# Substitutions in a minibinder against a GntR C-terminal domain

The binder covered a largely helical surface of a GntR C-terminal domain-containing protein from Desulfobacterales, where aliphatic side chains lay alongside tyrosines and arginines. Every structure and outcome described here reflects a computed view of the interface, not a laboratory measurement.

Target sequence: MELITAYDQMVQSARVNDGRGFYQAILDFAASGIAATKNPVLLQLIDGIMPNLRRLQYVAIALKADALEESTRYFKIIIDALETRDPEKGVAAIEAYIEAEQSFAIAALKNSPLAGYIG

Starting sequence of the 91-residue binder: SSSLSSKAARVIRAIATDPLSPEEKRDSMLGLHELFFPQIEASGDFTDEDFDEIREALRIAREKNADDPDLREILERALRRLDRIERRRRR

Co-folded model of the target and the binder:
């Protein structure tokens, strides 16, 4: 399945700190996920978040430098949700990914530690 | 200079020069604008040099992508907002 292929490329790119390859793998994953889902609630959510994801994603990748691998776990959860037809799990994983990416980008811009903020 | 201004300038240059499609560049610059300016506005320690560093990166990005009028407008809007923030920072 193209979804799993995109995930595998995402993991490989993350391991070698290939930010451009990681970005392309996420785009391929999103396209494959849209093609794979038949749940209209999940499709509507994906359609609503894709513009924000496209805006956020490359900025976050450029800020992460060599910490890309931690993000891949959300995509594994999304794969599991699609395979088990569990739309609530898929929605939760997508929302958690967006929140984590946004929080990471904000923290990185404030010159804060990558995985947490000390106030 | 501030680490925020240096990171912003590096991300601007990466978006402008990396092998992204024009649509990907436009989307990424909108995301950068959305993320950066609230943080810049919240920062009380931005110096003139910090503003100049970001401004220069935006100008270079605009020059390198002059053939895309939509991306140019995004970059010009970012430059105008940066100028407004700088003017408001008087104490």
């Amino acid at each position: 399945m193209e979804l799993i292929t995109a995930y595998d490329q995402m993991v490989q790119s993350a391991r070698v700190n290939d930010g451009r390859g990681f970005y392309q793998a996420i785009l391929d994953f999103a396209a494959s996920g849209i093609a794979a889902t038949k749940n209209p609630v999940l499709l509507q959510l994906i359609d609503g978040i894709m513009p924000n994801l496209r805006r956020l994603q490359y900025v976050a990748i450029a800020l992460k430098a060599d910490a890309l691998e931690e993000s891949t776990r959300y995509f594994k959860i999304i794969i599991d949700a699609l395979e088990t037809r569990d739309p609530e799990k898929g929605v939760a994983a997508i929302e958690a990914y967006i929140e984590a990416e946004q929080s990471f980008a904000i923290a990185a811009l404030k010159n804060s530690p990558l995985a947490g903020y000390i106030g | 200079s501030s680490s925020l201004s240096s990171k912003a300038a590096r991300v601007i240059r990466a978006i402008a020069t990396d092998p992204l499609s024009p649509e990907e560049k436009r989307d990424s610059m909108l995301g950068l604008h959305e993320l950066f300016f609230p943080q810049i506005e919240a920062s009380g320690d931005f110096t003139d040099e910090d503003f100049d560093e970001i401004r220069e990166a935006l100008r270079i990005a605009r020059e390198k992508n002059a053939d895309d009028p939509d991306l140019r407008e995004i970059l010009e809007r970012a430059l105008r907002r940066l100028d407004r923030i700088e003017r408001r920072r008087r104490r």

On the binder's first helix, Leu4 rested on target Leu109, Lys7 on target Ala108, and Val11 on target Val59, Ala62 and Leu63. The following loop met target Arg20, Tyr23 and Tyr58, and the second helix ran from target Tyr23 past Arg54 and Arg55 to Leu109. Each design was compared with the parent sequence, meaning the best obtained up to that point.

## Design 1: D18P/D27N/L35K

D18P/D27N/L35K scored far below the parent sequence, which was kept. Binder Asp18 had hydrogen-bonded to target Tyr58, Asp27 had lain against target Arg54 and Arg55, and Leu35 against target Leu56 and Val59. No reliable binding geometry emerged, perhaps because the substitutions removed acidic groups and brought charge to a nonpolar patch.

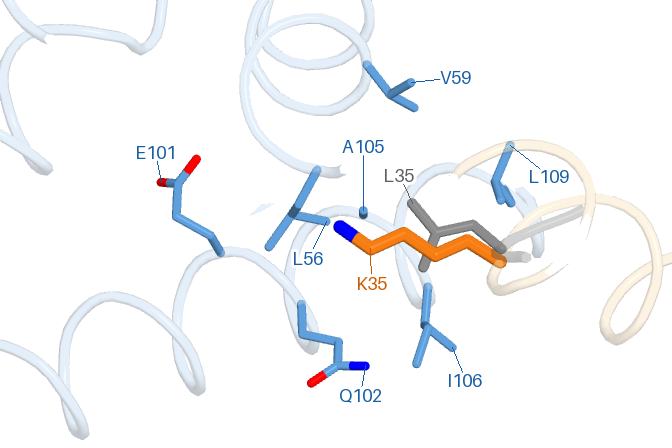
L35K laid onto the parent pose, with the old side chain gray, the new one orange, and target residues including Leu56, Val59 and Ile106 blue. Only one of the repeated predictions is pictured each time, with dashes for its possible hydrogen bonds; the text follows the consensus of the predictions, so the two can differ.

## Design 2: P19A/E24L

The calculation strongly disfavored P19A/E24L. The backbone of binder Pro19 had hydrogen-bonded to target Arg20, while Glu24 had leaned on target Tyr23. Alanine may have loosened the loop, but the variant's placement was too uncertain to tell.

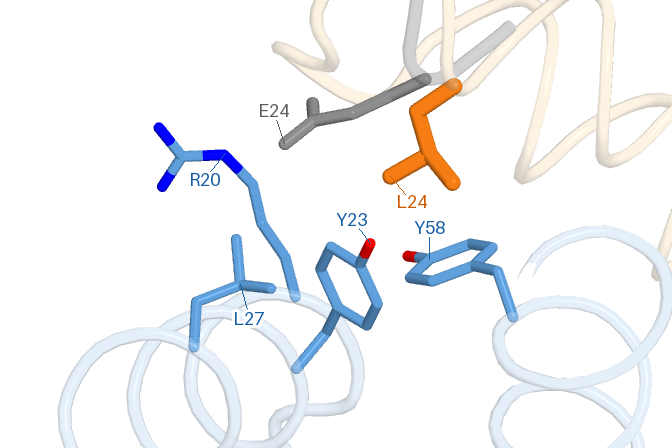
E24L beside target Arg20, Tyr23, Leu27 and Tyr58.

## Design 3: I15A/F36T

I15A/F36T was predicted to bind much worse. Binder Ile15 had grazed target Tyr58 and Val59, and Phe36 had rested on target Leu109. Both replacements were smaller, so lost nonpolar packing, at the interface or within the binder, was a plausible cause.

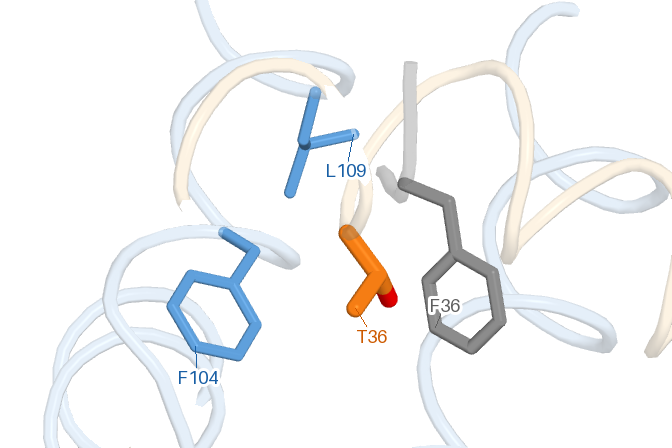
F36T with target Phe104 and Leu109.

## Design 4: L4I/L32N/E34P

With L4I/L32N/E34P, the binder scored far below the parent sequence. Its Leu4 had contacted target Leu109, while Leu32 and Glu34 had only brushed target Val59 and Arg55, respectively. Proline lacks the backbone hydrogen that a helix uses and may have disrupted the second helix, although its effect was not isolated.

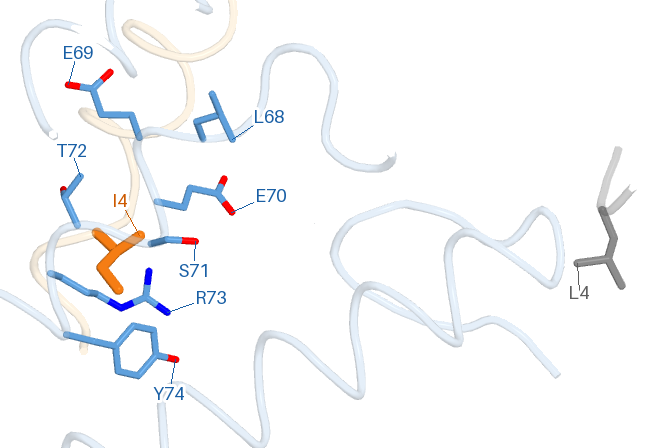
L4I overlaid on the parent pose, with target residues Leu68 through Tyr74.

## Design 5: L20Y/L30Y/L32V

Predicted binding fell sharply with L20Y/L30Y/L32V. Binder Leu20 had nestled among target Arg20, Tyr23 and Tyr58, Leu30 had lain along target Arg55, and Leu32 had skimmed target Val59. A rigid ring may have fitted poorly in the loop's niche, though the new contacts could not be assigned.

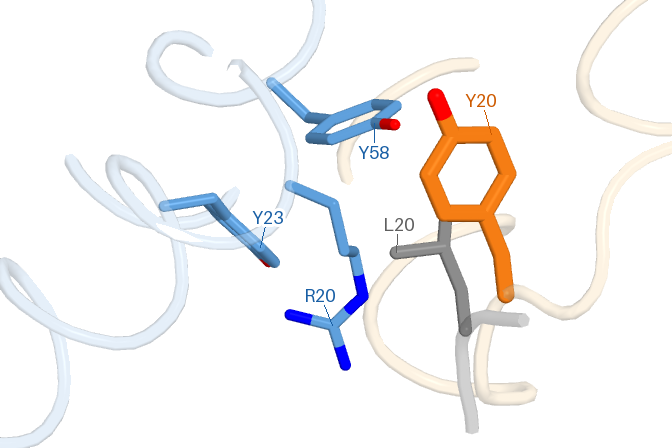
L20Y superimposed on the parent pose among target Arg20, Tyr23 and Tyr58.

## Design 6: E24K/F36Y/Q39I

E24K/F36Y/Q39I was heavily disfavored by the calculation. Binder Glu24 had met target Tyr23, and both Phe36 and Gln39 had met target Leu109. Reversing a charge near an arginine-bearing surface could have been costly, as could reshaping the cover over the leucine.

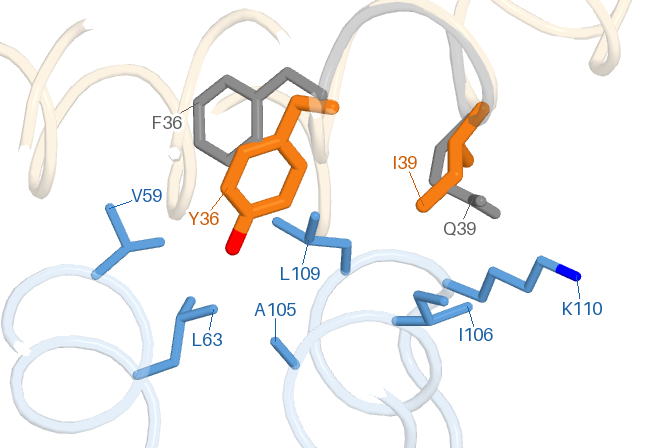
F36Y and Q39I on the parent pose, with target residues including Ile106, Leu109 and Lys110.

## Design 7: L4I/L30Q/G31Q

The combination L4I/L30Q/G31Q scored far lower than the parent sequence. Binder Leu4 and Leu30 had contacted target Leu109 and Arg55, respectively, and Gly31 had just reached target Arg55 and Val59. Glycine lets a helix approach a surface closely, so glutamine at position 31 may have obstructed that approach.

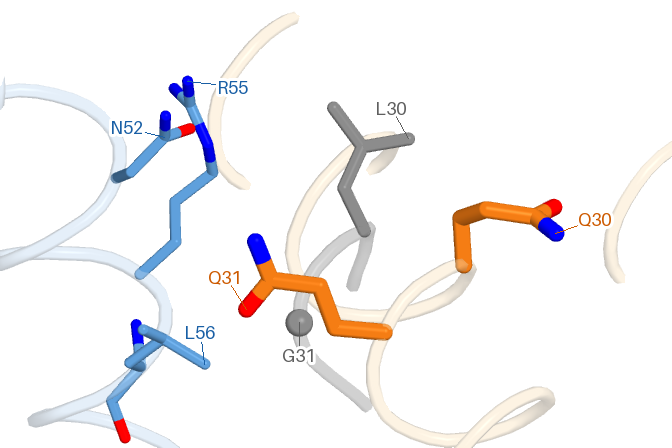
G31Q and L30Q with target Asn52, Arg55 and Leu56.

## Design 8: E24K/S28K/G31H

Much worse binding was predicted for E24K/S28K/G31H. Binder Glu24 had rested on target Tyr23, while Ser28 and Gly31 had made glancing contacts around target Arg55 and Val59. The complex became ill-defined, consistent with crowding or with repulsion between the new lysines and the target's arginines.

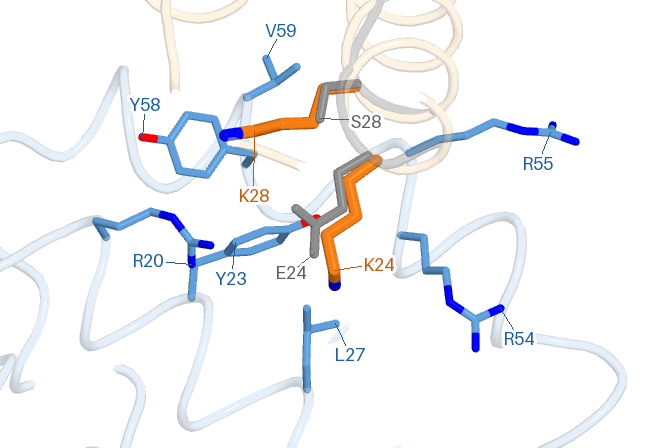
S28K and E24K laid onto the parent pose, with target residues including Tyr23, Arg54 and Arg55.

## Design 9: K7N/G31D/L35I

K7N/G31D/L35I fell far below the parent sequence in the calculation. Binder Lys7 had hydrogen-bonded to the backbone of target Ala108, which the shorter asparagine might not reach. Enlarging Gly31 and moving the branch point of Leu35 could also have disturbed the binder's fit over target Val59.

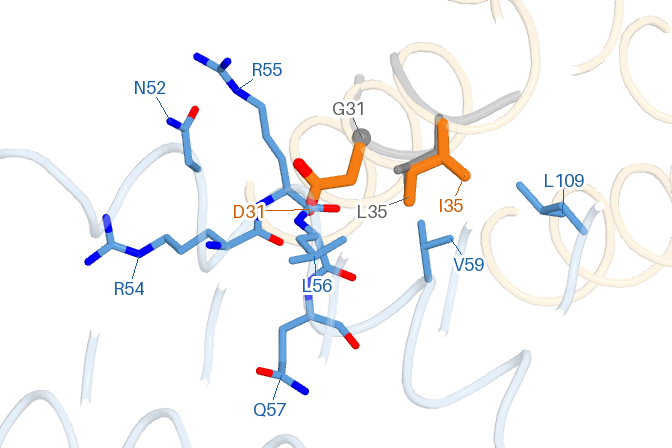
L35I and G31D on the parent pose, with target residues including Arg55, Leu56 and Val59.

## Design 10: K7L/E34V/L35I

The calculation disfavored K7L/E34V/L35I by a wide margin. A leucine side chain could not reproduce the hydrogen bond from binder Lys7 to target Ala108, and valine removed the charge of binder Glu34 near target Arg55. Valine and isoleucine, both beta-branched, may also have suited the second helix less well.

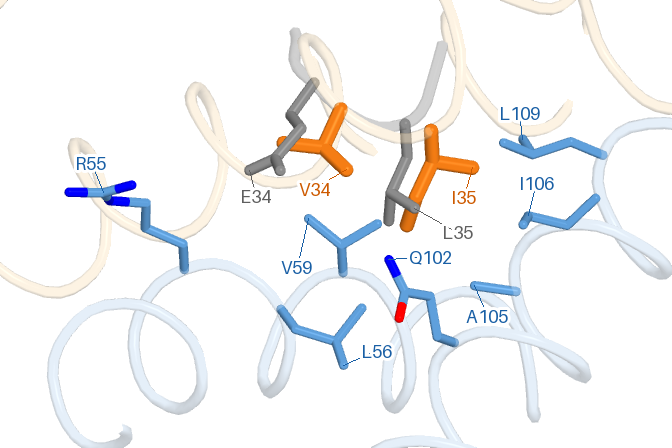
L35I and E34V overlaid on the parent pose, with target residues including Arg55, Val59 and Ile106.

## Design 11: K7H/G31D

The pair K7H/G31D was predicted to bind far worse. Histidine lacked the reach of binder Lys7 toward target Ala108, while aspartate added bulk where binder Gly31 had approached target Arg55 and Val59. Any attraction to that arginine was apparently insufficient, but either substitution could have caused the loss.

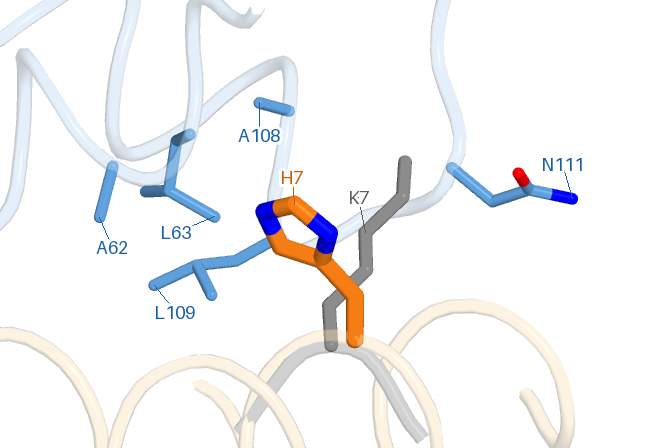
K7H superimposed on the parent pose, with target residues including Ala108, Leu109 and Asn111.

## Design 12: L20G/E24D/L35F

L20G/E24D/L35F scored far beneath the parent sequence. Glycine deleted the binder side chain that had sat among target Arg20, Tyr23 and Tyr58, and aspartate shortened another partner of that same Tyr23. Phenylalanine, meanwhile, may have been too large where binder Leu35 had met target Leu56 and Val59.

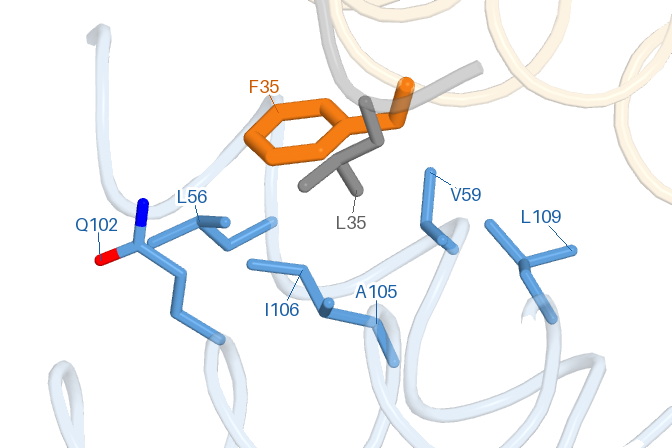
L35F with target residues including Leu56, Val59, Ile106 and Leu109.

## Design 13: D18K/L20N/G31L

For D18K/L20N/G31L, computed binding was much poorer. Binder Asp18 and Leu20 had both engaged target Tyr58, and their replacements gave up a hydrogen-bond acceptor and a nonpolar surface, respectively. Leucine in place of binder Gly31 may have added crowding near target Val59.

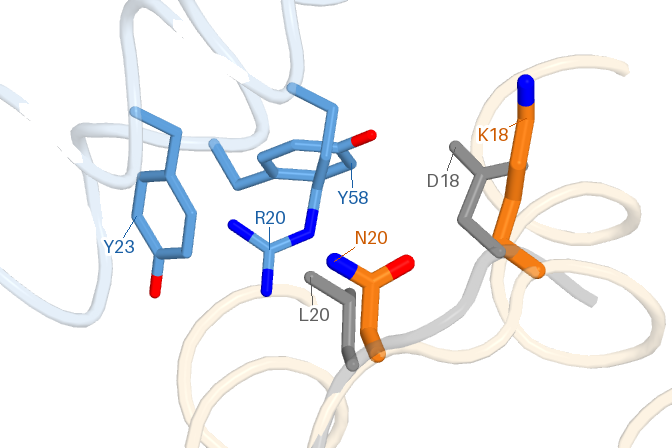
L20N and D18K laid onto the parent pose beside target Arg20, Tyr23 and Tyr58.

## Design 14: K7A/E34Y/Q39K

K7A/E34Y/Q39K was strongly disfavored by the calculation. The binder lost the lysine that had bonded to target Ala108 and an acid near target Arg55, and gained a charge where its Gln39 had touched target Leu109. Without a dependable model of the complex, none could be singled out.

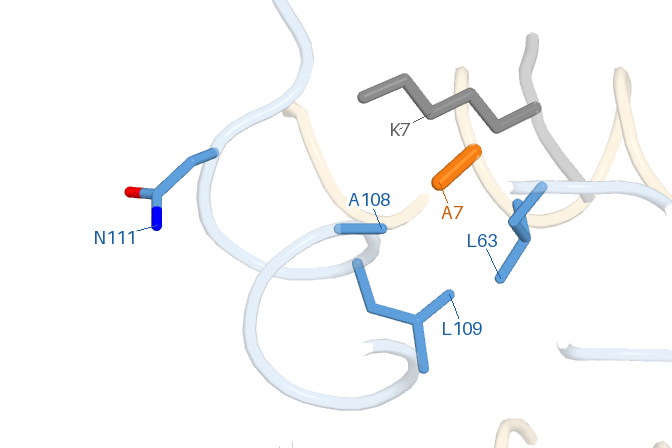
K7A with target Leu63, Ala108, Leu109 and Asn111.

## Design 15: D27R/S28V

A large drop in predicted binding followed D27R/S28V. Binder Asp27 had lain against target Arg54 and Arg55, so another arginine there probably invited repulsion. Valine may also have crowded the space where binder Ser28 had lightly met those arginines and target Tyr58.

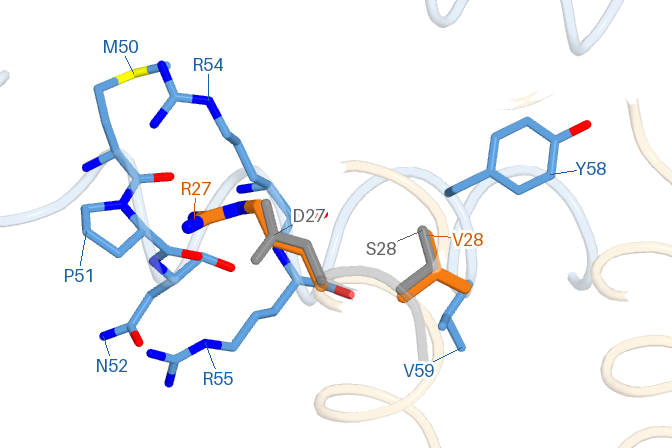
S28V and D27R on the parent pose, with target residues including Arg54, Arg55 and Tyr58.

## Design 16: I15M/P19T/E24Y

I15M/P19T/E24Y scored far below the parent sequence, which was still the starting binder. Its Ile15 had brushed target Tyr58 and Val59, Pro19 had bonded through its backbone to target Arg20, and Glu24 had contacted target Tyr23. As in design 2, losing both the proline and the acid may have unsettled this region.

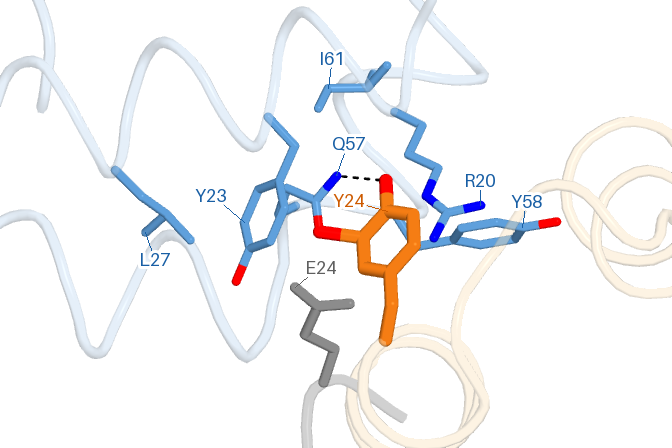
E24Y with target residues including Arg20, Tyr23 and Tyr58.

## Design 17: A8S/L30E/H33L

A8S/L30E/H33L scored above the parent sequence, and all three substitutions were carried forward. Binder Ser8 lightly touched target Leu109, whereas alanine had made no lasting contact. Glu30 met target Arg55 less closely than leucine had, but offered a complementary charge. Binder position 33 had no steady target contact before or after, so any effect there was presumably indirect.

Elsewhere, binder Leu32 settled onto target Val59 and Leu35 onto target Ile106, while Phe36 left target Leu109. Either this repacking or the added charge could have helped, and no single substitution could be credited.

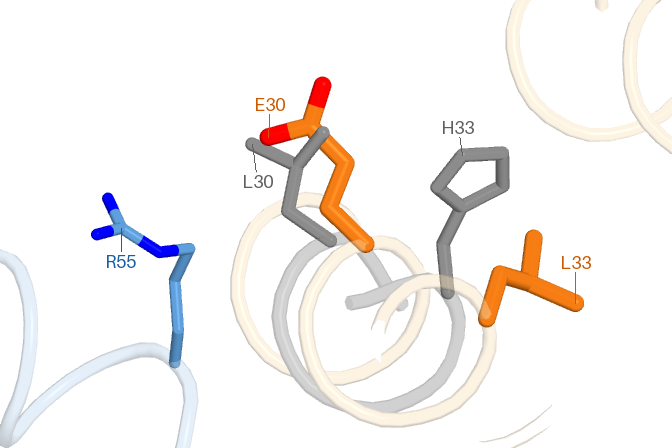
L30E and H33L with target Arg55.

## Design 18: S6R/A14K

The calculation favored S6R/A14K over the new parent sequence, and both substitutions were kept. Neither original residue had steadily contacted the target. Binder Lys14 now lay against target Tyr58 and Ala62, and Arg6 grazed target Pro113, while Ser3 lost its packing against target Asn111. Lysine's methylene chain can lie along an aromatic ring and may have usefully extended the interface, although its contribution was not separated from that of Arg6.

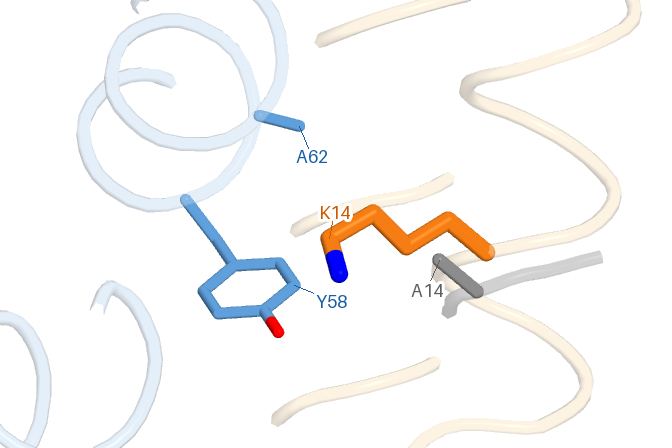
A14K with target Tyr58 and Ala62.

## The resulting binder: S6R/A8S/A14K/L30E/H33L

Design 18 was the best overall, with a confidently modelled interface, and was predicted to bind far better than the starting binder.

Final sequence: SSSLSRKSARVIRKIATDPLSPEEKRDSMEGLLELFFPQIEASGDFTDEDFDEIREALRIAREKNADDPDLREILERALRRLDRIERRRRR

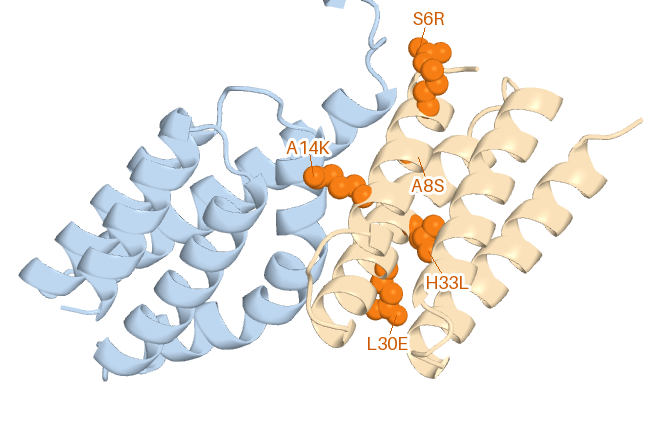
The whole final complex, with the target pale blue, the binder pale orange, and side chains that differ from the start as orange spheres.

## What this target wants from a binder

The predictions favored aliphatic side chains over the target's nonpolar patch. In the final model, binder Val11 covered target Ala62 and Leu63, while binder Leu4, Leu32 and Leu35 converged on target Leu109, the latter two also reaching target Val59 and Ile106, respectively. At the edge, hydrogen-bond donors met the target's backbone: binder Lys7 at target Ala108 and Asn111, and binder Ser3 at target Asn111.

Acidic residues were favored opposite the arginines. Binder Asp27 lay against target Arg54 and Arg55, and in the final model Glu30 and Glu34 formed salt bridges with target Arg55. Around target Arg20, Tyr23 and Tyr58, the preferred binder retained the hydrogen-bonding Asp18, the rigid Pro19, the nonpolar Leu20 and the acidic Glu24, and added the long side chain of Lys14.

The calculations disfavored designs with positive charge at binder position 24 or 27, larger residues at 28 or 31, an altered loop, proline at 34, or a replacement for Lys7 or Leu35. Because every such change came with other substitutions, these were cautions inferred from combinations rather than established requirements of single positions.